# Questions and answers on a nanobody against an endonuclease domain-containing protein

The target is an endonuclease domain-containing protein from Geodermatophilaceae.

Target sequence: MRLLLHRSDLPTPTAQHRVLDARGRFVAIVDFAWPERRIALEYDGRWHGEPGQFAKDRARLNRLTAAGWRVLFVTAEDMRDPALLLRRIAAALAW

Starting nanobody, numbered sequentially along the chain: DVQLQASGGGSVQAGGSLRLSCVASQNILRFYAMGWYRQVPGSQRERVALITVDGTKYAGSVEGRFTISRDNAKNSIYLQMNNLKPEDSAVYYCRALRRHDYWGQGTQVTVSS

The predicted pose of the binder on its target:
Amino acid sequence: MRLLLHRSDLPTPTAQHRVLDARGRFVAIVDFAWPERRIALEYDGRWHGEPGQFAKDRARLNRLTAAGWRVLFVTAEDMRDPALLLRRIAAALAW
Amino acid sequence: DVQLQASGGGSVQAGGSLRLSCVASQNILRFYAMGWYRQVPGSQRERVALITVDGTKYAGSVEGRFTISRDNAKNSIYLQMNNLKPEDSAVYYCRALRRHDYWGQGTQVTVSS
């Protein structure tokens, strides 16, 4: 994922970005971010069905959304078509 | 290096139409996305329409009334604005995205009732 984004002509993201809410309180660390657009990009592993972890992932997503962030999830399947993935990211960044 | 020049604004009565143009100094196929944004004094720029190789997208307030289009041979995008309303009055900016955001100079649209 990092190498794909680095080689692309997309704006350069910040890796492992600390997201803060409007009051400066910590929300989450995201895999990649474009903070000026409040867009996060996260690798969504294929094991999201585990009990407890699913609830934690949903709570974290809710906090990110409440902080005004849009979160894009990238699966291993998405990595099989990198050109489409980059276009999807670009559309989100432009919107 | 990338220059975007917006034109076609003007004054029109409510219900009227205008067509905005934006000419790029480079081949527009190089951009991931191009689009139109607008700004009313005292507010942030808001998105209006987006065009990519995969299609178009519109803000809900303009959907059905505005159409974004692209002419690759002229390195241009357009915004056809129909059934204009006073709340559409704003400075309209074109934008292109690749490594950086590129913004054109605005063109004023004024819709009177």

Every structure and binding effect described here is computed; however plausible, none has been measured.

## CDR3 and the target's Ser8–Thr12 loop

Does Leu97→Arg + Asp101→Phe improve binding to the target? No, it is predicted to make binding worse, so the starting design remains the reference. In that reference, the binder's Leu97 sits in CDR3 and packs against the target's Pro11, Leu93 and Ala94, while Asp101 forms a salt bridge with the target's Arg37. The mutant has no reliable modelled pose, so its new contacts are unknown. A likely reason is that Arg97 brings charge to a greasy patch, though the pair can't be separated.

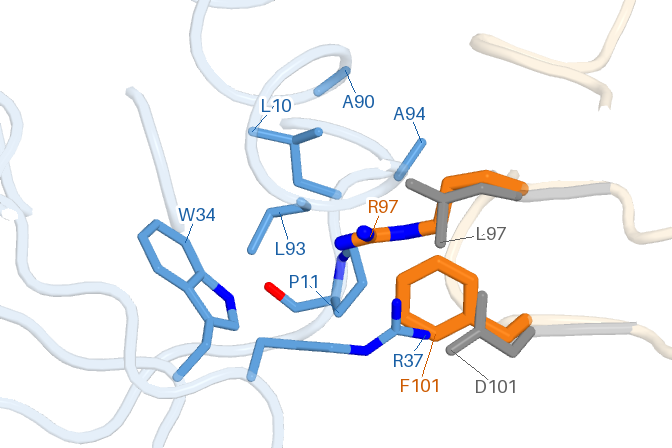
Leu97→Arg and Asp101→Phe, laid onto the earlier design's pose, with the old side chains in gray, the new ones in orange and target residues including Pro11, Arg37, Leu93 and Ala94 in blue. Here and below, any dashes link polar atoms that lie close in one sampled model; a bond that most other predictions lack is treated as absent in the text.

What does Lys57→Trp + Tyr58→Val + Arg99→Val do to binding? It is predicted to weaken binding severely, and the reference stays. Lys57 and Tyr58 belong to CDR2 and lie by the target's Trp95, Lys57 packing on it and Tyr58 only grazing it. Arg99, in CDR3, does far more: its side chain hydrogen-bonds to Thr12 and to the backbone of Ser8 and Leu10, and its own backbone bonds to that of Asp9. The mutant's pose is too uncertain to read. Valine's side chain cannot hydrogen-bond, which may contribute, but three replacements share the blame.

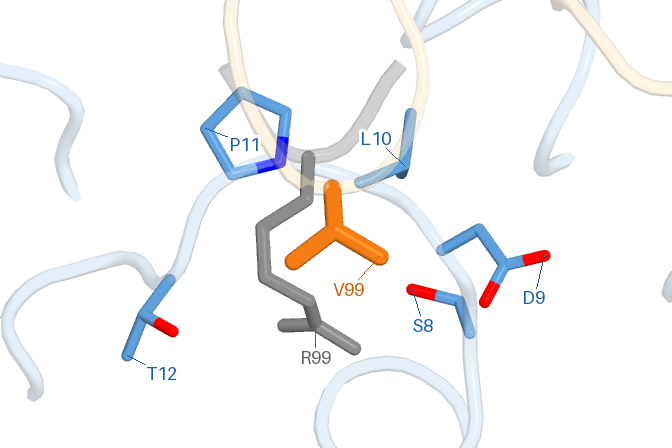
Arg99→Val beside the target's Ser8, Asp9, Leu10, Pro11 and Thr12.

And does Tyr32→Leu + Asp101→Ala weaken binding? Yes, it is predicted to, and the reference is unchanged. Tyr32, in CDR1, packs on the target's Asp9, Leu10 and Ala90; Asp101 again supplies the salt bridge with Arg37. No dependable placement emerges for Leu32 or Ala101. Alanine cannot carry the charge that pairs with Arg37, a plausible part of the loss, but the mutant doesn't show which replacement matters more.

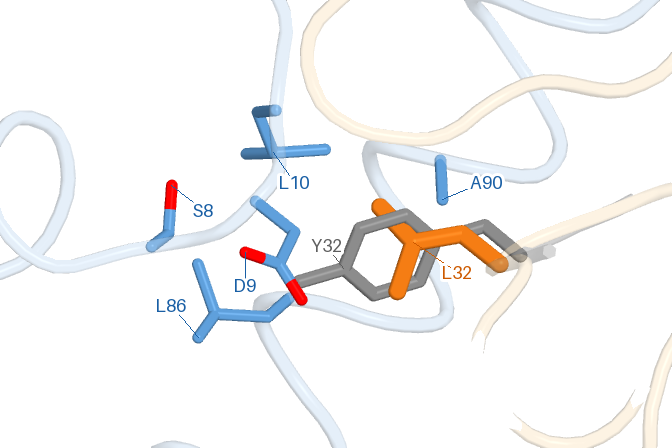
Tyr32→Leu near the target's Asp9, Leu10 and Ala90.

On its own, does Arg99→Phe leave binding intact? No, it is predicted to impair binding, and the reference holds. This mutant isolates position 99, where arginine serves the target's Ser8–Thr12 loop with several hydrogen bonds. The model offers no trustworthy pose for Phe99. The probable cause is that phenylalanine, though large, has neither the charge nor the hydrogen-bonding groups of arginine.

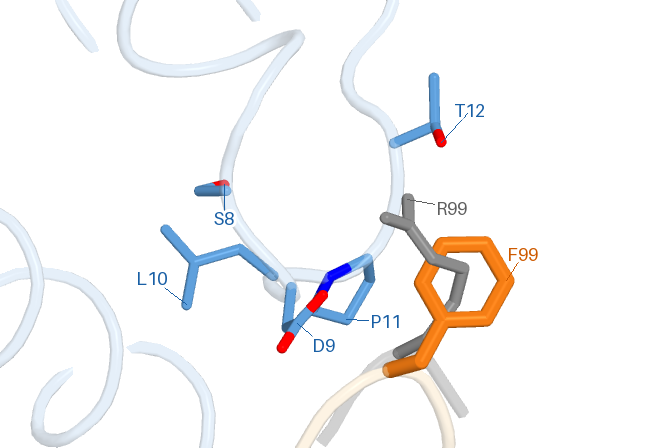
Arg99→Phe beside the target's Ser8, Asp9, Leu10, Pro11 and Thr12.

## CDR2 beside Arg87 and Trp95

Gain, loss or no change from Asp54→Asn? Loss, according to the prediction, so the reference stays as it is. Asp54, in CDR2, packs on the target's helix residue Arg87 and forms a salt bridge with it. Asparagine is almost the same size but uncharged. Its contacts can't be read with confidence, yet the loss of the negative charge opposite Arg87 is the natural suspect.

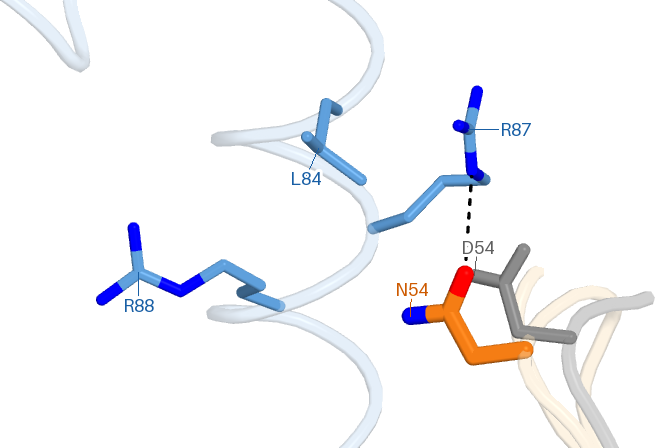
Asp54→Asn near the target's Leu84, Arg87 and Arg88.

I'm sorry to bother you, but could you say whether Asp54→Tyr + Tyr58→Asp + Asp101→Val is a favourable change for binding the target? No, unfavourable: the predicted loss is large, and the reference is kept. Before the change, Asp54 pairs with the target's Arg87 and Asp101 with its Arg37, while Tyr58 grazes Trp95. Afterwards no pose is firm enough to describe. Two acids facing two arginines disappear together, which probably hurts, but the contribution of each replacement stays unknown.

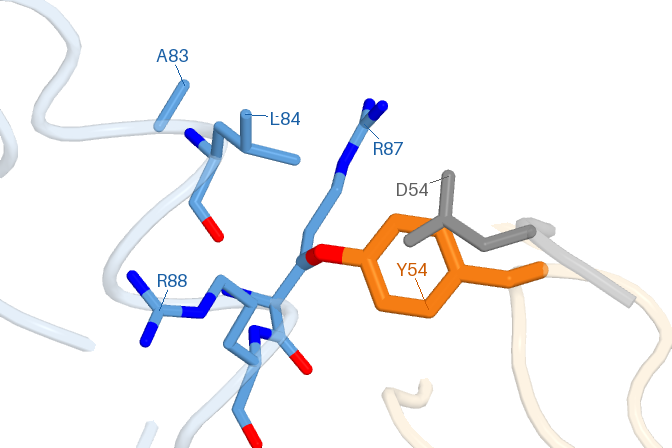
Asp54→Tyr near the target's Ala83, Leu84, Arg87 and Arg88.

Does Tyr58→Val alone improve binding? No, it's predicted to be roughly neutral, and the reference is retained. The binder's Tyr58 has only a marginal contact with the target's Trp95, and Val58 has the same. With so little contact to lose, a small effect is unsurprising. It also suggests that this replacement is not the main problem in the earlier mutant that carried it alongside Lys57→Trp and Arg99→Val.

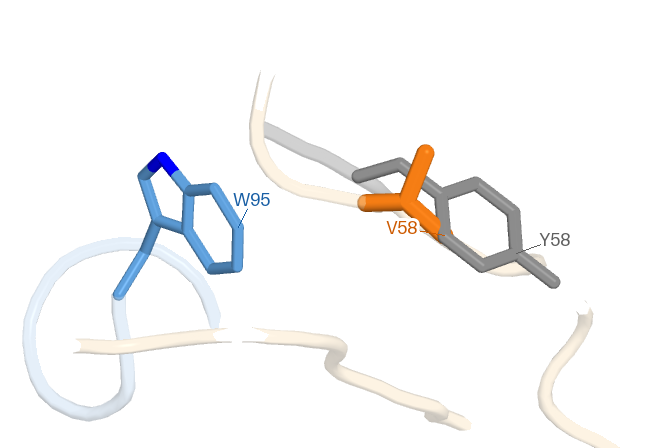
Tyr58→Val beside the target's Trp95.

What does Leu50→Met + Leu97→Asn do to binding? Nothing notable; predicted binding holds steady, and the reference is not replaced. Leu50, in CDR2, packs on the target's Ala94 and Trp95, and Met50 does the same. Asn97 keeps only a faint touch on Ala94, having given up Pro11 and Leu93. The pose also shifts: Tyr32 gains a hydrogen bond to Asp9, Thr52 reaches Ala91 and Val53 reaches Arg88, while Tyr37 loses its hydrogen bond to the backbone of Ala94. Perhaps these gains and losses offset each other.

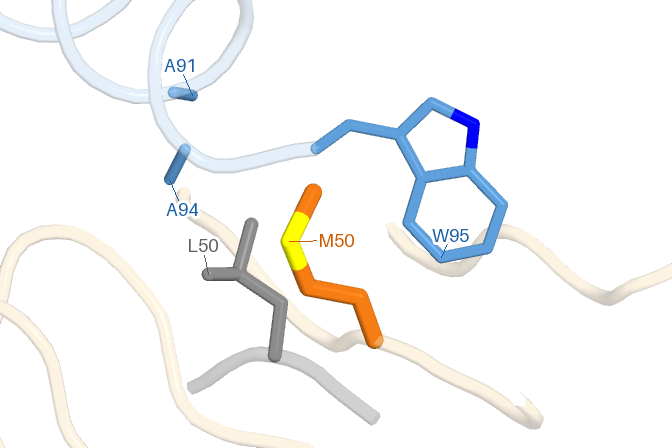
Leu50→Met near the target's Ala91, Ala94 and Trp95.

## Where CDR2 and CDR3 flank the target

Does Lys57→Trp + Tyr58→Ile + Arg99→Met weaken binding? Yes, by a wide margin in the prediction, and the reference stands. In it, Lys57 packs on the target's Trp95, and Arg99 holds the Ser8–Thr12 loop. The mutant cannot be placed reliably. Methionine is long like arginine but lacks its charge and hydrogen-bond donors, a likely handicap at position 99; the role of Trp57 remains unresolved.

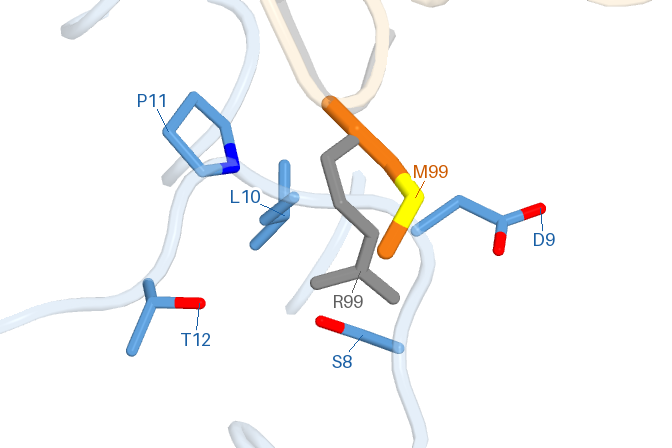
Arg99→Met beside the target's Ser8, Asp9, Leu10, Pro11 and Thr12.

Does Leu50→Val + Arg99→Pro leave binding intact? No, it is predicted to impair binding greatly, so nothing is carried forward. Leu50 packs on the target's Ala94 and Trp95; Arg99 bonds to the loop through both side chain and backbone. What replaces those contacts is unclear. Proline has no backbone N–H and no polar side chain, so it is probably a poor substitute for arginine here, though Val50 may also play a part.

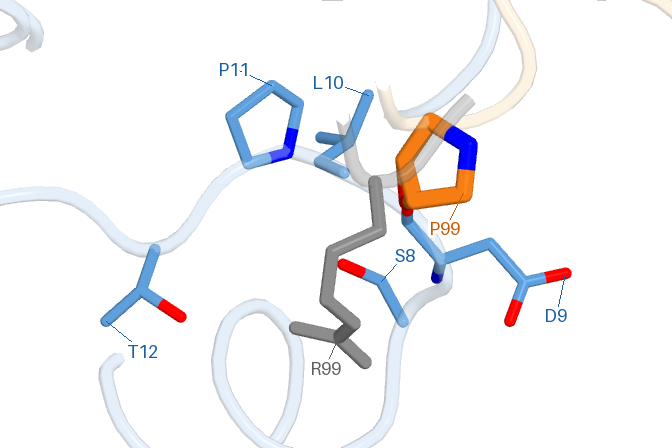
Arg99→Pro beside the target's Ser8, Asp9, Leu10, Pro11 and Thr12.

Gain, loss or no change from Arg98→Leu? A predicted loss; the reference remains. Arg98, in CDR3, packs on the target's Asp9 and forms a salt bridge with it. The contacts of Leu98 are not confidently modelled. Since this is a single replacement, the result belongs to position 98, and the likeliest reason is that leucine offers Asp9 no opposite charge.

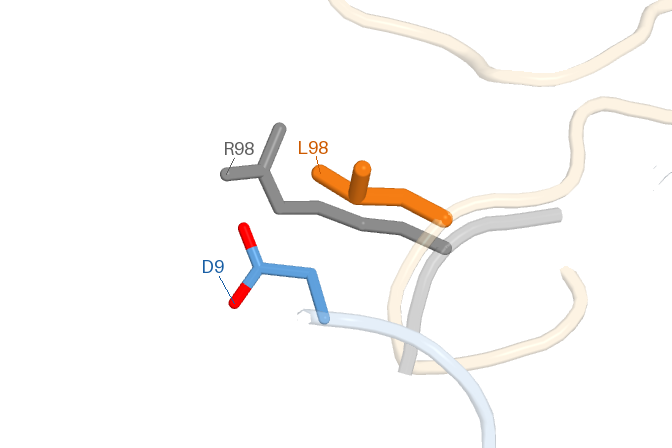
Arg98→Leu beside the target's Asp9.

## CDR1 and its neighbours along Asp9, Leu10 and Ala90

I'm sorry to bother you again, but is Tyr32→Arg a favourable change for binding the target? Yes, favourable by prediction, and this mutant becomes the reference. Tyr32 packs on the target's Asp9, Leu10 and Ala90. Arg32 keeps all three contacts and adds a salt bridge with Asp9. That extra pairing of opposite charges, gained without giving up the packing, probably explains the improvement.

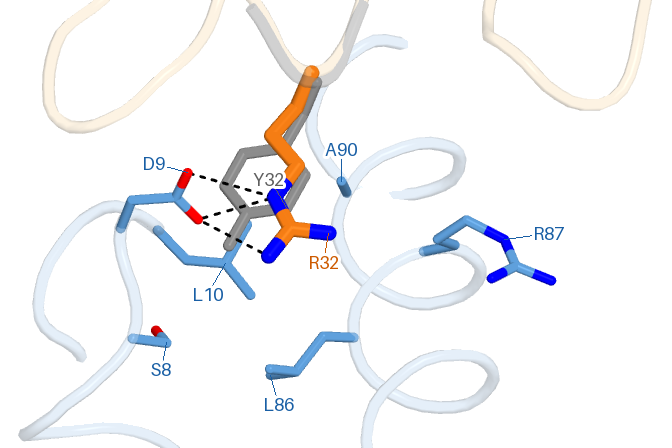
Tyr32→Arg near the target's Asp9, Leu10, Arg87 and Ala90.

Does Leu97→Met improve binding to the target? No, it's roughly neutral in the prediction, and the Arg32 design stays the reference. There, Leu97 packs on the target's Pro11, Ala90, Leu93 and Ala94. Met97 keeps all but Pro11, and the neighbouring Arg95 loses its hydrogen bond to the backbone of Leu93. Methionine is also flexible and greasy, which may be why the change costs so little.

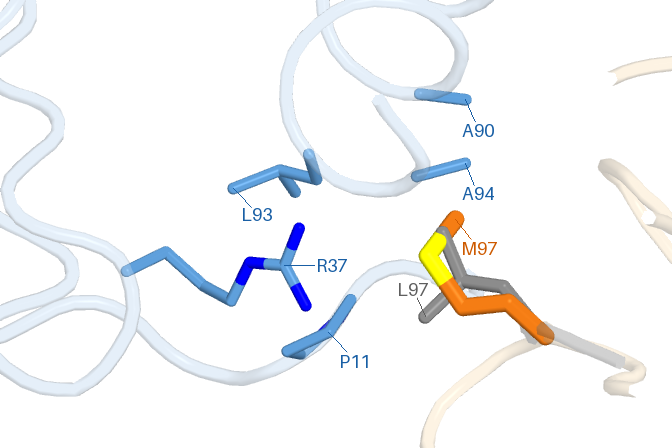
Leu97→Met near the target's Pro11, Ala90, Leu93 and Ala94.

What does Leu50→Asn + Asp54→Ser do to binding? It is predicted to weaken binding, and the reference stays. Leu50 packs on the target's Ala91, Ala94 and Trp95, but Asn50 keeps only Trp95. Ser54 has no lasting contact, so the salt bridge between Asp54 and Arg87 is gone. Val53 now packs on Arg87, while Leu97 lets go of Ala90. Losing the charge at position 54 is a likely factor, in line with Asp54→Asn alone, but Asn50 may contribute too.

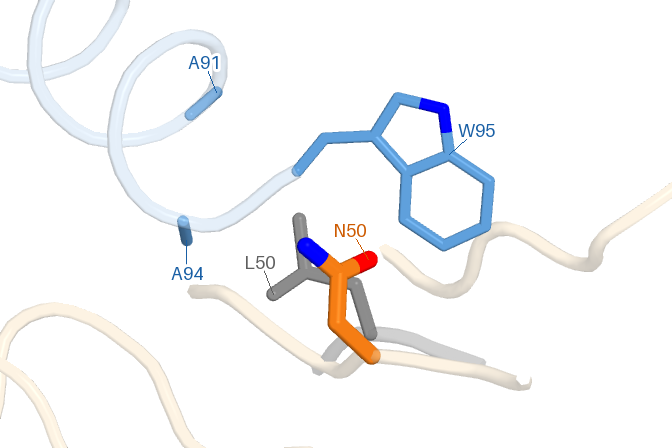
Leu50→Asn near the target's Ala91, Ala94 and Trp95.

Does Arg32→Gly + Leu50→Gly + Arg98→Leu weaken binding? Yes, heavily by prediction, and the reference is kept. Arg32 and Arg98 both form salt bridges with the target's Asp9, and Leu50 packs on Ala91, Ala94 and Trp95. The mutant's arrangement can't be trusted in detail. Still, it removes both positive charges paired with Asp9 and nearly all of the side chain at position 50, so a large loss is reasonable, even if it can't be divided among the three.

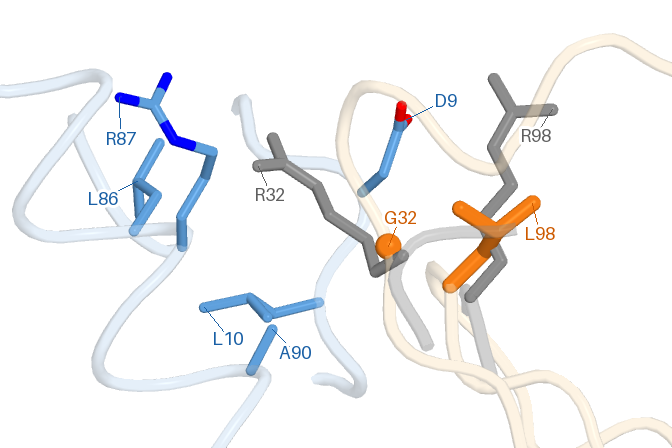
Arg32→Gly and Arg98→Leu near the target's Asp9, Leu10, Arg87 and Ala90.

## CDR1 and CDR3 between Asp9 and Arg37

Does Arg32→Asn + Asp101→Tyr leave binding intact? Yes, and it is predicted to improve it; this mutant is the new reference. Asn32 swaps the salt bridge for hydrogen bonds to the side chain and backbone of the target's Asp9, still packing on Leu10 and Ala90. Tyr101 gives up the salt bridge with Arg37 but packs on Arg37 and Leu93 and hydrogen-bonds to the backbone of Leu93. Tyrosine can both pack and hydrogen-bond, which may compensate for the lost charge. How much each replacement contributes is unknown.

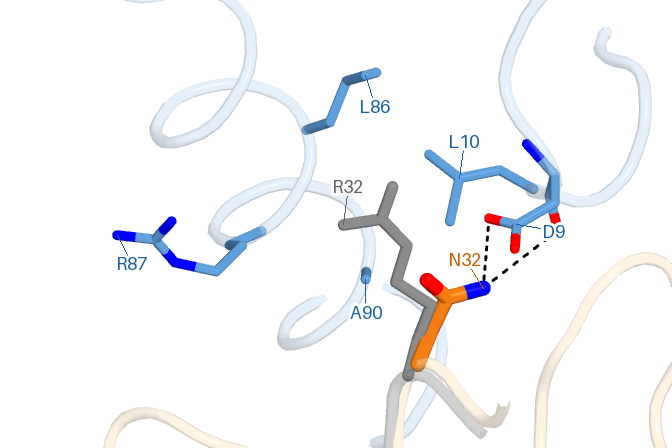
Arg32→Asn near the target's Asp9, Leu10, Arg87 and Ala90.

Gain, loss or no change from Arg30→Ser + Arg95→His + Arg99→Lys? A predicted gain, and all three replacements carry forward into the reference. Ser30, like Arg30, merely brushes the target's Asp9. His95 keeps a slight contact with Ala94, whereas Arg95 packs on it, hydrogen-bonds to its backbone and lies near the like-charged Arg37. Lys99 bonds to the backbone of His6, Ser8 and Leu10, keeps the backbone pairing with Asp9 and packs on Leu10, losing only Thr12. Elsewhere, Arg98 loses its salt bridge with Asp9. Lysine's retained positive charge plausibly suits this loop, but no single replacement can claim the gain.

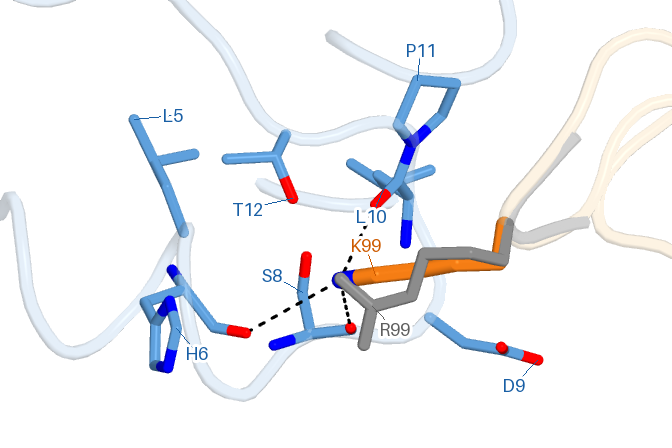
Arg99→Lys near the target's His6, Ser8, Asp9, Leu10 and Thr12.

## CDR2 against Ala91, Ala94 and Trp95

I'm sorry to trouble you once more, but is Leu50→Met + Arg98→His a favourable change for binding the target? No, unfavourable in the prediction, so the reference is unchanged. Met50 packs on the target's Ala91, Ala94 and Trp95 just as Leu50 does, and His98 still packs on Asp9. The one recorded loss is Lys99's hydrogen bond to the backbone of His6. These contacts only partly account for the result, and the two replacements can't be told apart.

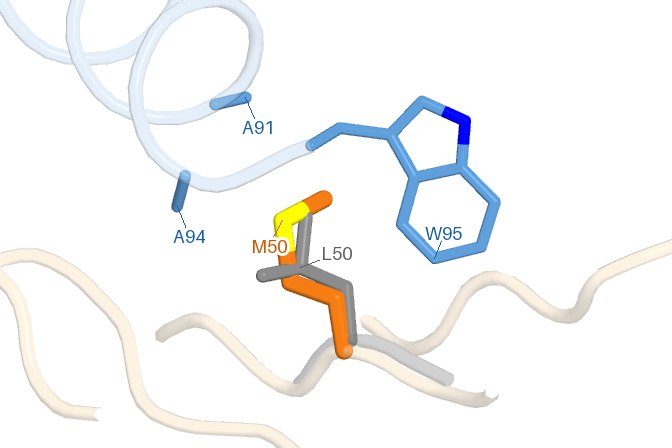
Leu50→Met near the target's Ala91, Ala94 and Trp95.

Does Leu50→Tyr improve binding to the target? No, it is predicted to make binding worse, and the reference stays in place. Tyr50 still packs on the target's Ala94 and Trp95 but loses Ala91. As a single replacement, it puts the loss at position 50, where tyrosine is probably too bulky or too polar to match leucine's fit.

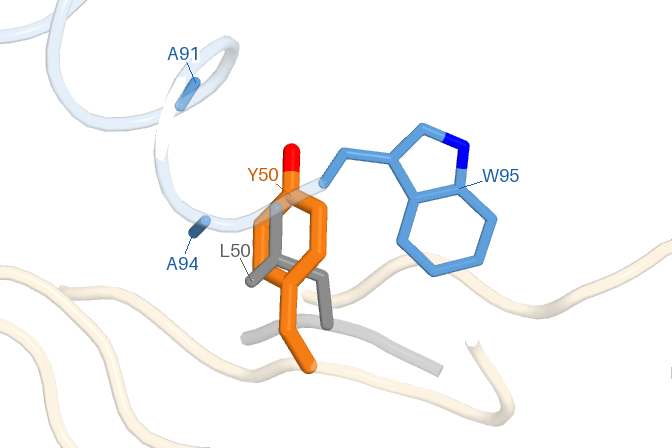
Leu50→Tyr near the target's Ala91, Ala94 and Trp95.

The best design overall is therefore the one carrying Arg30→Ser + Tyr32→Asn + Arg95→His + Arg99→Lys + Asp101→Tyr relative to the start. Its predicted advantage over the start is large, though its modelled interface is only moderately confident.

Final sequence: DVQLQASGGGSVQAGGSLRLSCVASQNILSFNAMGWYRQVPGSQRERVALITVDGTKYAGSVEGRFTISRDNAKNSIYLQMNNLKPEDSAVYYCHALRKHYYWGQGTQVTVSS

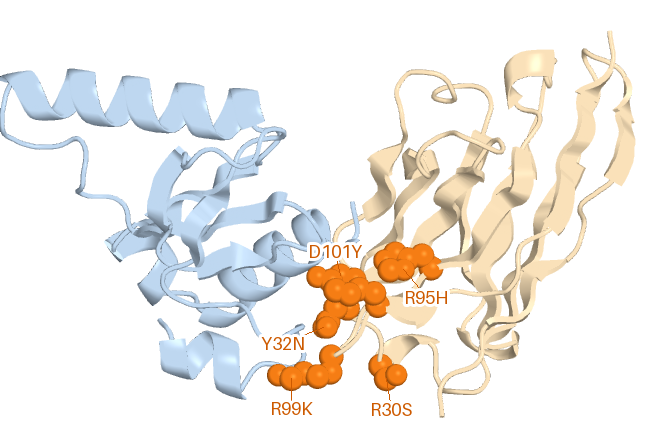
The whole final complex, with the target in pale blue, the binder in pale orange and the side chains that differ from the start as orange spheres.

## What this target wants from a binder

What do the predictions favor? At position 99, a long, positively charged side chain that hydrogen-bonds to the target's Ser8–Leu10 stretch. Arginine and lysine both serve; phenylalanine alone is worse, and valine, methionine and proline appear only in mutants that do far worse.

At position 54, they favor keeping aspartate opposite the target's Arg87, since even asparagine costs binding. At position 50, leucine against Ala91, Ala94 and Trp95 is the safest choice: tyrosine is worse, and methionine has a mixed record in paired mutants.

At position 32, a polar side chain that engages Asp9 while packing on Leu10 and Ala90 looks best. Arginine helps by itself; asparagine does well alongside Tyr101. At position 98, arginine is preferable to leucine, although its salt bridge with Asp9 is absent from the best design. Position 101 is less settled: tyrosine appears in an improved pair, while phenylalanine, alanine and valine appear only in weaker combinations.

Position 97 tolerates methionine, and position 58, at the edge, tolerates valine. The predictions advise against uncharged side chains at 54 and 99, and urge caution with tryptophan at 57, which occurs only in mutants with large losses but is never tested alone.